# Fitting a minibinder around an aromatic loop

A phenylalanine, the middle one of three in a row, sits in a loop of our target, an MD-2-related lipid-recognition domain-containing protein from a flowering plant. We start with a 66-residue helical minibinder that gathers around this loop and extends along the neighboring strand.

Target sequence: MLVLLLLSSGSTATAVEYCNKGRDYPVKVSGVDIVPDPVVRGEPATFKISAFTDKNIATGKLVIDVAYFFFHVHQETHNLCDETSCPVTGEFVLTSKQTLPSYTPPGSYTLTMKLLGDRNKELTCISFGFSIGFATTNAII

Starting binder: MTYEELQEKGRAIMDKNPDELFEIFVEMMKQKDPEMAAKYTREELRAMFEFGMQMEREYQRRQEQQ

Structure prediction before any mutation:
């Protein structure tokens, strides 16, 4: 009956992979929460990325790339310290708000997030999938 | 080939043979979303591919304006 808490959990549902699986990144990502899920084209979507580092990160850039298979859909760059309090150490959350164009086809997309530190040093790079669907459908599919 | 290897190959030939590129797109969809790959006809998959081509051209145009 009250299954809203289960549907809203978002905890381990999103599979996150590091871009270079053999590399020991200074920033570790523990999870991603996506709201809404599926993402609605033309409307804001919030991606919350939970992370940890034992380093002290005073500055950086957050590069967000959205892909449709091998096609580039969208890219944004943000100052890390505009998205969270700097300096960063320990546990922190990165929040990315993205609005995809209303002409974006429905289906499966890949978001890649790079966190670049001083002199563009790659502190972490993750990718995860998300879906775009039609907002109005009762999609009995 | 892995999904990532197919993605790299697709990007390397983006401006070349569109029929080969489309076959890579179909293979990537089969690996990532086999239900969607089975649900749609090849004509419908081609339409999705052509939308992707339009998005790539627009992305490159925006990059040139920076």
């Amino acid at each position: 009956m009250l299954v809203l808490l289960l549907l809203s959990s978002g905890s381990t549902a999103t599979a996150v992979e590091y871009c270079n699986k053999g590399r020991d990144y200074p920033v570790k990502v523990s999870g991603v929460d996506i709201v809404p899920d599926p993402v609605v084209r033309g409307e804001p979507a919030t991606f919350k990325i939970s992370a940890f580092t034992d380093k002290n990160i005073a500055t950086g850039k957050l590069v967000i790339d959205v892909a449709y298979f091998f096609f580039h859909v969208h890219q944004e760059t943000h100052n890390l310290c505009d998205e969270t309090s700097c300096p960063v150490t320990g546990e922190f959350v990165l929040t990315s708000k993205q609005t995809l164009p209303s002409y974006t086809p429905p289906g499966s997309y890949t978001l890649t997030m790079k966190l670049l530190g001083d002199r563009n040093k790659e502190l972490t790079c993750i990718s995860f999938g998300f879906s775009i669907g039609f907002a109005t459908t009762n999609a009995i599919i | 080939m892995t999904y990532e290897e197919l993605q790299e190959k697709g990007r390397a030939i983006m401006d070349k043979n569109p029929d080969e590129l489309f076959e890579i797109f179909v293979e990537m969809m089969k690996q990532k979303d086999p239900e969607m790959a089975a649900k749609y006809t090849r004509e419908e998959l081609r339409a999705m591919f052509e939308f992707g081509m339009q998005m790539e051209r627009e992305y490159q145009r925006r990059q040139e304006q920076q």

All structures and binding effects here are computed predictions, with no experimental measurement behind them. Each design applies its swaps to the best design so far, and only the binder changes.

## 1. Met14 and Phe49

What does swapping methionine 14 to isoleucine and phenylalanine 49 to leucine do to the complex? It is predicted to weaken it. Both positions, in a loop and helix 4 respectively, still touch target Phe70 and Phe71. The branched replacements may fit those rings less closely, though neither swap can be singled out.

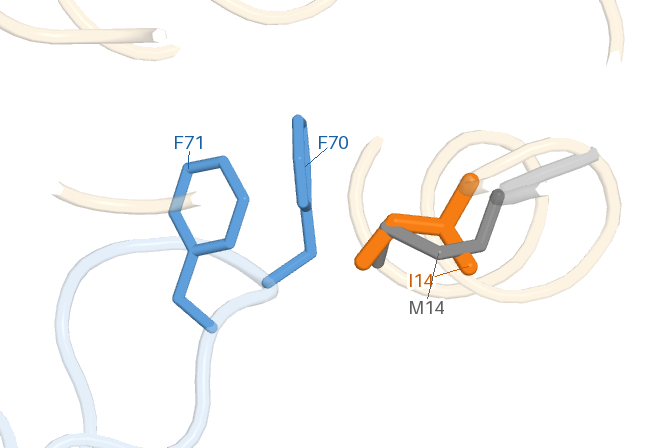
Methionine 14 to isoleucine, with the old binder laid onto the new pose: old side chain gray, new one orange, and target Phe70 and Phe71 blue. These views use one predicted model apiece and draw its polar contacts as dashes; the description keeps to bonds found in a majority of the models.

## 2. Met14 and Met55

Does swapping methionine 14 to asparagine and methionine 55 to valine make a poorer binder? Yes, predicted binding falls. Polar Asn14 loses hold of target Phe70 and Phe71, while Val55 in helix 4 still meets target Val73. Removing greasy cover from the rings is a plausible cost.

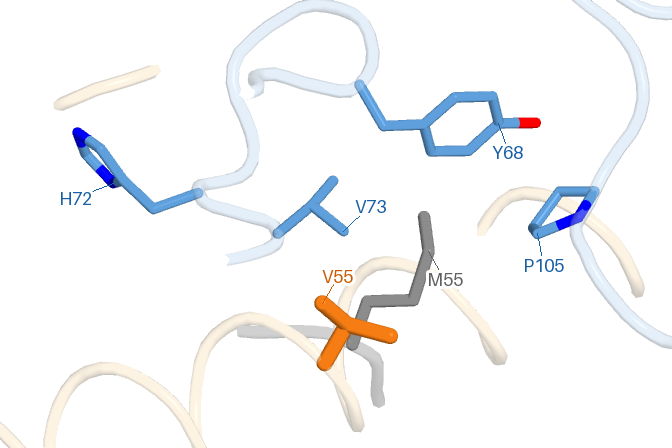
Methionine 55 to valine, near target Tyr68, His72, Val73 and Pro105.

## 3. Lys39

Does lysine 39 to arginine make a stronger binder? Yes, it is predicted to be stronger, and the swap is kept. The lysine in helix 3 has no lasting target contact, whereas arginine rests against target Phe134. Its flat guanidinium group may suit the aromatic ring.

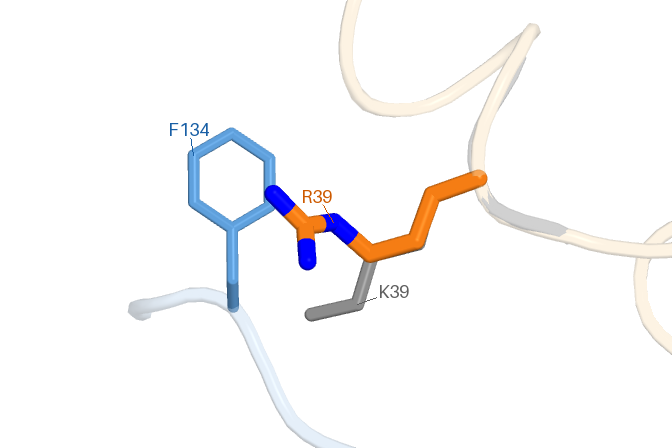
Lysine 39 to arginine beside target Phe134, with the old binder laid onto the new pose.

## 4. Met48

Is methionine 48 to tyrosine enhancing, neutral or detrimental? It is neutral for predicted affinity, so methionine stays. From helix 4, tyrosine retains target Pro105 and Pro106 and adds target Tyr68. Other contacts shift, and binder Arg39 leaves target Phe134, so gains and losses may cancel.

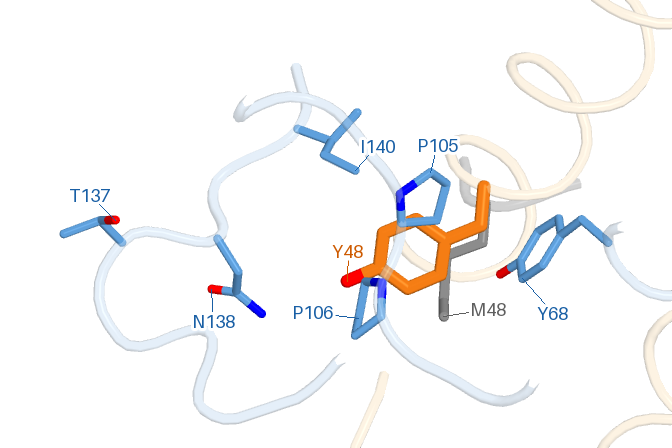
Methionine 48 to tyrosine, near target Tyr68, Pro105 and Pro106.

## 5. Tyr40

Is tyrosine 40 to alanine an upgrade? No, it is a predicted downgrade. This binder loop position loses target Pro106, as does binder Met48, while binder Arg39 and Phe51 part from target Phe134 and Tyr68. Aromatic rings sit well against proline, and this one may also brace its neighbors.

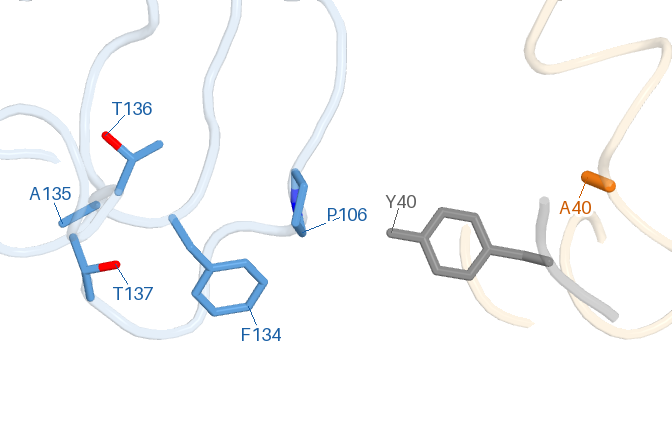
Tyrosine 40 to alanine, near target Pro106 and Phe134.

## 6. Asp33 and Met55

With aspartate 33 to asparagine and methionine 55 to histidine, is binding stronger or weaker? Stronger, by prediction, and both swaps carry forward. In a binder loop, Asp33 only grazes target Ser108, and Asn33 finds no steady partner. His55 keeps methionine's contact with target Val73, which binder Phe51 now reaches too. Closer packing or removal of a charge might help, but the contacts do not settle it.

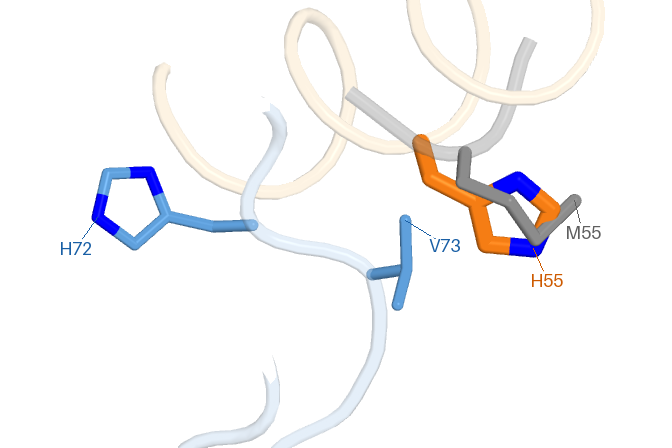
Methionine 55 to histidine, beside target His72 and Val73.

## 7. Tyr3 and Arg62

What do tyrosine 3 to phenylalanine and arginine 62 to glutamate do to the strength of the complex? Nothing notable in the model, and neither is kept. Phe3 in helix 1 still touches target Phe69 but lacks the hydroxyl that bonds to target Ser108. Glu62 in helix 4 gives up a hydrogen bond to target Gln75. Both bonds appear dispensable.

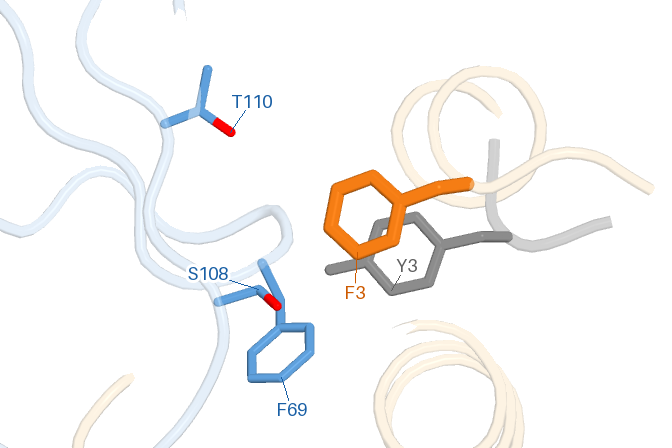
Tyrosine 3 to phenylalanine, near target Phe69, Ser108 and Thr110.

## 8. Met36 and Phe51

Would methionine 36 to leucine and phenylalanine 51 to tryptophan make binding poorer? No, predicted binding is stronger, making this the best design so far. Leu36 in helix 3 keeps target Pro106 and Phe134 but drops Gly107 and Gly133. Trp51 in helix 4 keeps target Tyr68, Val73 and Pro105 but drops Tyr103.

Meanwhile, binder Asn33 gains a hydrogen bond to the backbone of target Ser108, and binder Tyr40 reaches target Phe134. The broader ring may fill its hydrophobic patch better, though the gain belongs to the pair.

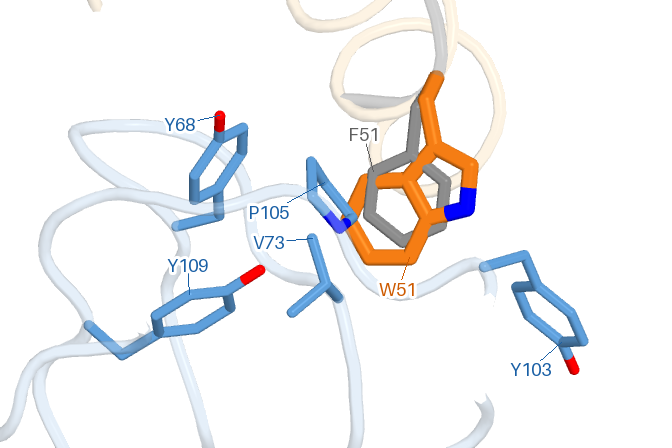
Phenylalanine 51 to tryptophan, among target Tyr68, Val73, Tyr103 and Pro105.

## 9. Ile24 and Phe25

Do isoleucine 24 to phenylalanine and phenylalanine 25 to leucine give a stronger binder? No, it is predicted to be far weaker. In helix 2, position 24 loses target Phe70. Phe25 spans target Tyr68 through Phe71, but leucine reaches only Phe69 and Phe71. Binder Arg11 and Asn33 also lose hydrogen bonds to the target backbone, suggesting that moving the ring one position disturbs the wider fit.

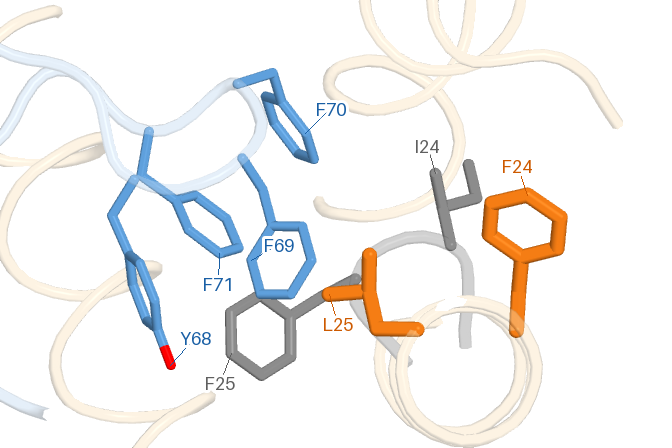
Isoleucine 24 to phenylalanine and phenylalanine 25 to leucine, beside target Tyr68 through Phe71.

## 10. Leu21 and Tyr59

How should we classify leucine 21 to phenylalanine with tyrosine 59 to asparagine? As strongly detrimental to computed affinity. Phe21 in helix 2 touches target Phe71 as well as Phe70, while Asn59 in helix 4 keeps target His72 but loses Gln75. Binder Gln7 and Arg11 lose their hydrogen bonds to the backbone of target Phe69 and Phe70. Crowding at the loop and thinner cover on the strand could both contribute.

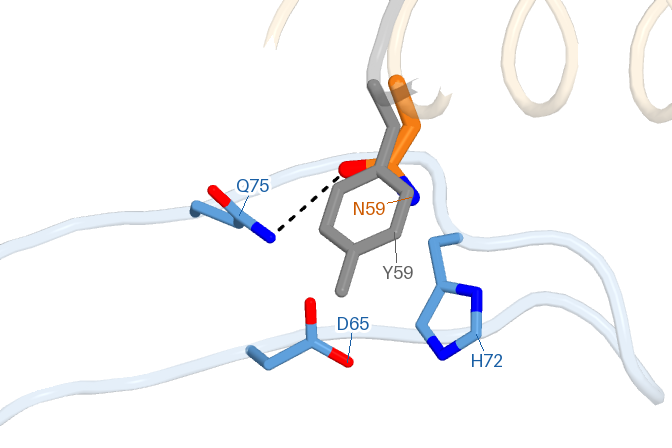
Tyrosine 59 to asparagine, near target Asp65, His72 and Gln75.

## 11. Ile24 and Arg39

Is isoleucine 24 to valine with arginine 39 to alanine an upgrade? No, it is a sideways move in predicted binding and is set aside. Val24 still meets target Phe70, and Ala39 still meets target Phe134. That contact evidently does not require arginine's flat tip.

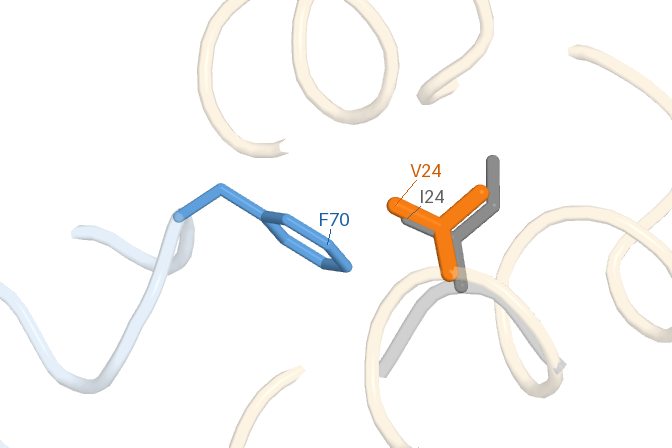
Isoleucine 24 to valine, beside target Phe70.

## 12. Gln7 and Met29

Do glutamine 7 to isoleucine and methionine 29 to leucine make binding stronger or weaker? Neither, as the prediction is about level, and the swaps are dropped. Ile7 in helix 1 trades a hydrogen bond to target Phe69's backbone for nonpolar contact with that residue, perhaps an even exchange. Leu29 in helix 2 touches target Phe69 as methionine does.

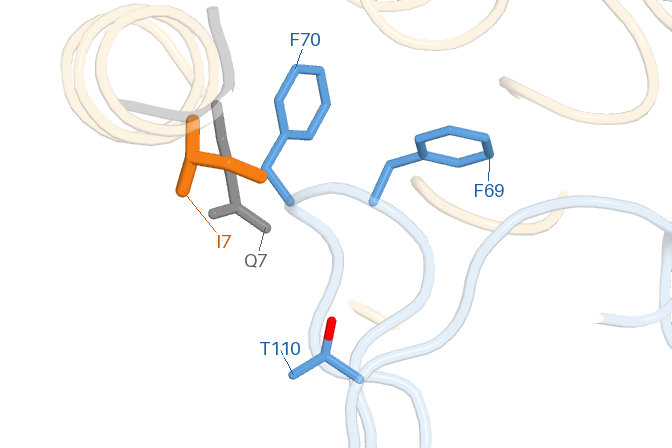
Glutamine 7 to isoleucine, near target Phe69, Phe70 and Thr110.

## 13. Gly52

What does glycine 52 to leucine do to the complex? It weakens the modelled binding. Glycine in helix 4 merely brushes target Tyr68 and Phe71, and leucine presses against both. Despite further new contacts, binder Gln7 and Arg11 lose their hydrogen bonds to the target loop. The added bulk probably shifts the loop away from helix 1.

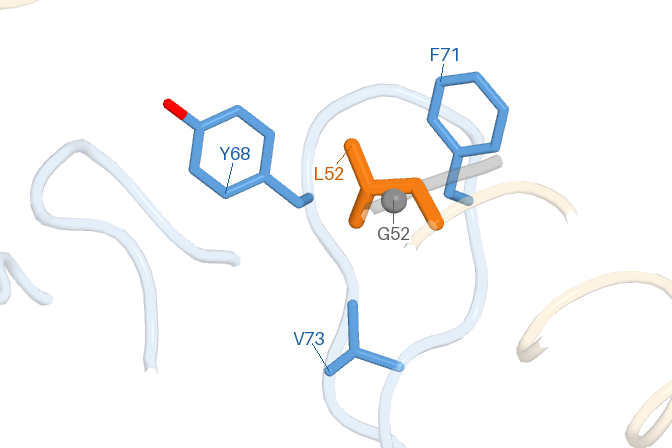
Glycine 52 to leucine, among target Tyr68, Phe71 and Val73.

## 14. Lys9 and Leu21

Is binding poorer with lysine 9 to arginine and leucine 21 to alanine? No, it is predicted to be comparable, and the best design so far stands. Neither side chain at position 9 in helix 1 engages the target, and Ala21 hardly reaches target Phe70. A new hydrogen bond from binder Tyr40 to target Ala135's backbone may help offset this and lost contacts with target Gln75.

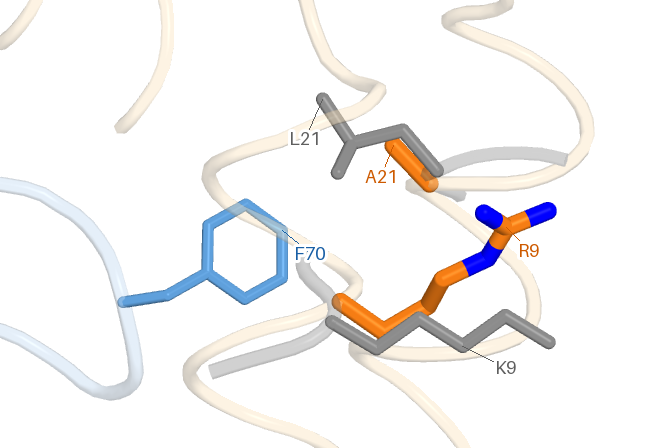
Leucine 21 to alanine and lysine 9 to arginine, with target Phe70.

## 15. Gly10 and Arg62

Do glycine 10 to methionine and arginine 62 to asparagine make a stronger binder? No, a weaker one is predicted. Met10 in helix 1 leans on target Phe70, which glycine only skims, and binder Gln7 and Arg11 lose their hydrogen bonds to the loop. Asn62 loses the bond to target Gln75, but design 7 tolerates that loss, so crowding at position 10 seems the likelier cause.

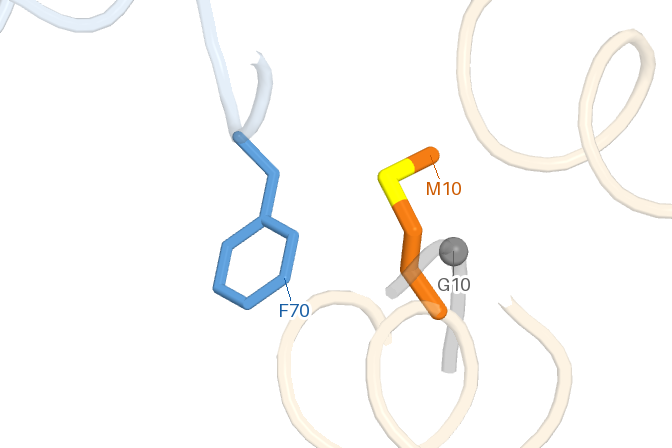
Glycine 10 to methionine, beside target Phe70.

## 16. Lys32 and Met48

Is lysine 32 to leucine with methionine 48 to glutamine enhancing, neutral or detrimental? Detrimental, according to the model. Leu32 in helix 2 settles against target Phe69 and Ser108, but neighboring binder Asn33 loses its hydrogen bonds to that serine. Polar Gln48 bonds to target Tyr68 and gives up Pro106. The new contacts apparently do not repay those lost.

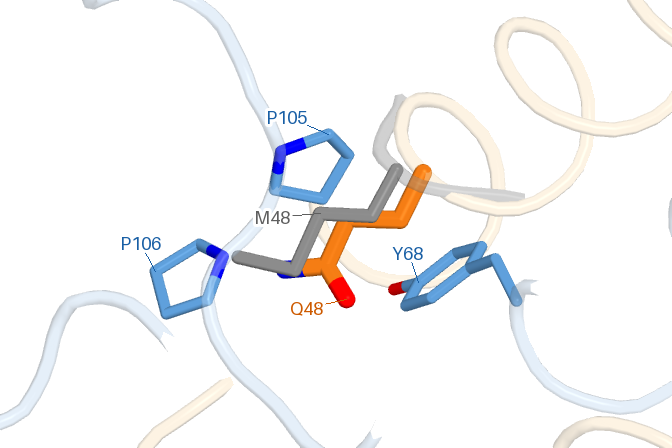
Methionine 48 to glutamine, near target Tyr68, Pro105 and Pro106.

## 17. Arg11 and Glu56

Is arginine 11 to tryptophan with glutamate 56 to tyrosine an upgrade? No, expected binding is much the same, so neither stays. Trp11 in helix 1 and Tyr56 in helix 4 still touch target Phe70 and His72 respectively, but without the old hydrogen bonds. Aromatic packing and a new bond from binder Tyr59 to target Asp65 may compensate.

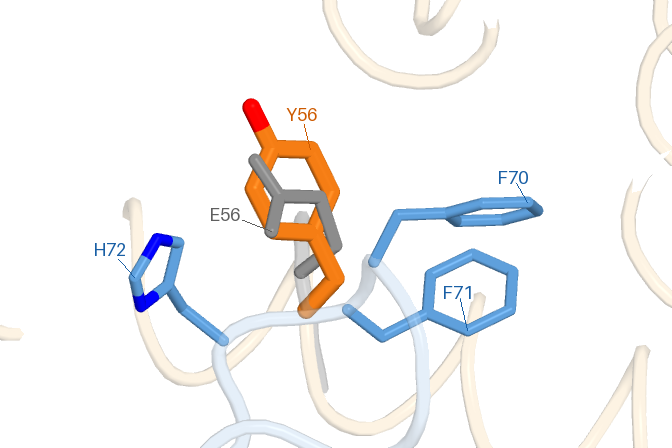
Glutamate 56 to tyrosine, near target Phe70, Phe71 and His72.

## 18. Met28 and Met53

Is the binder stronger or weaker with methionine 28 to tyrosine and methionine 53 to tyrosine? Neither, since it is predicted to be on par, and the methionines remain. Tyr28 in helix 2 keeps target Phe69 but loses Phe70, while Tyr53 in helix 4 keeps target Phe71. Helix 1 also loses some grip on the loop, so the contacts do not readily explain the even result.

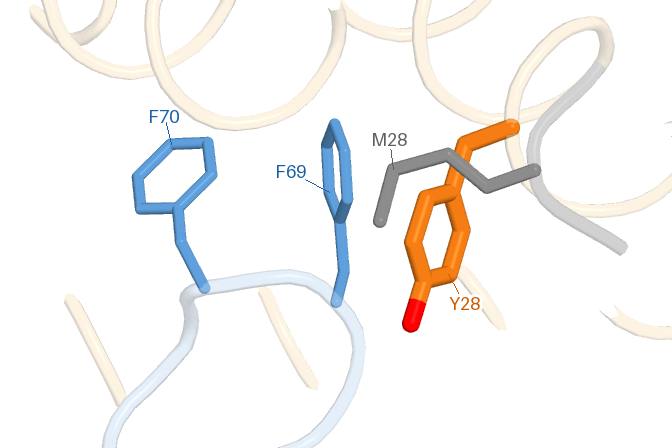
Methionine 28 to tyrosine, beside target Phe69 and Phe70.

## What this target wants

The best overall is design 8, predicted to bind far better than the start. It carries lysine 39 to arginine, aspartate 33 to asparagine, methionine 55 to histidine, methionine 36 to leucine and phenylalanine 51 to tryptophan.

Final binder: MTYEELQEKGRAIMDKNPDELFEIFVEMMKQKNPELAARYTREELRAMFEWGMQHEREYQRRQEQQ

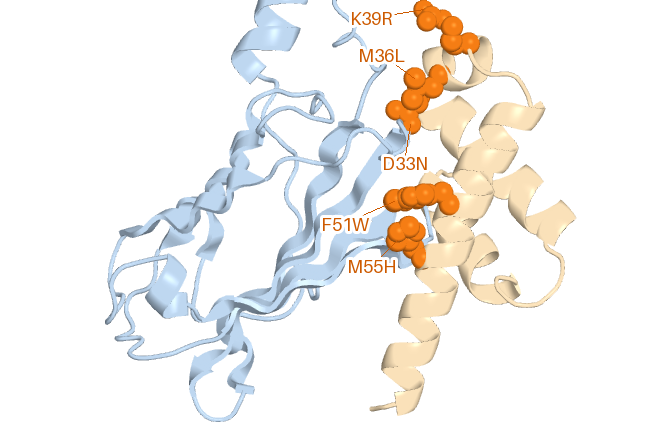
The final complex, with the target pale blue, the binder pale orange and side chains that differ from the start as orange spheres.

The predictions favor a hydrophobic cradle around target Phe69, Phe70 and Phe71, built from binder Met14, Ile24, Phe25, Met28 and Phe49, with glycines at 10 and 52 apparently leaving room. Binder Gln7 and Arg11 hydrogen-bond to the loop's backbone. Either bond can be traded away, but every design that loses both fares worse.

Around target Pro105, Pro106 and Phe134, they favor a ring at binder position 40 and nonpolar bulk at 36 and 48, with arginine preferred to lysine at 39. Along the target strand, binder Trp51 and His55 set rings against target Val73, while binder Glu56 and Tyr59 meet target His72.

The predictions argue against filling the glycine positions, stripping the ring from Tyr40, rearranging the cradle's aromatics or putting polar amides at 14 and 48, although much of that evidence comes from paired swaps. They favor preserving the fit around the aromatic loop and refining the contacts beside it.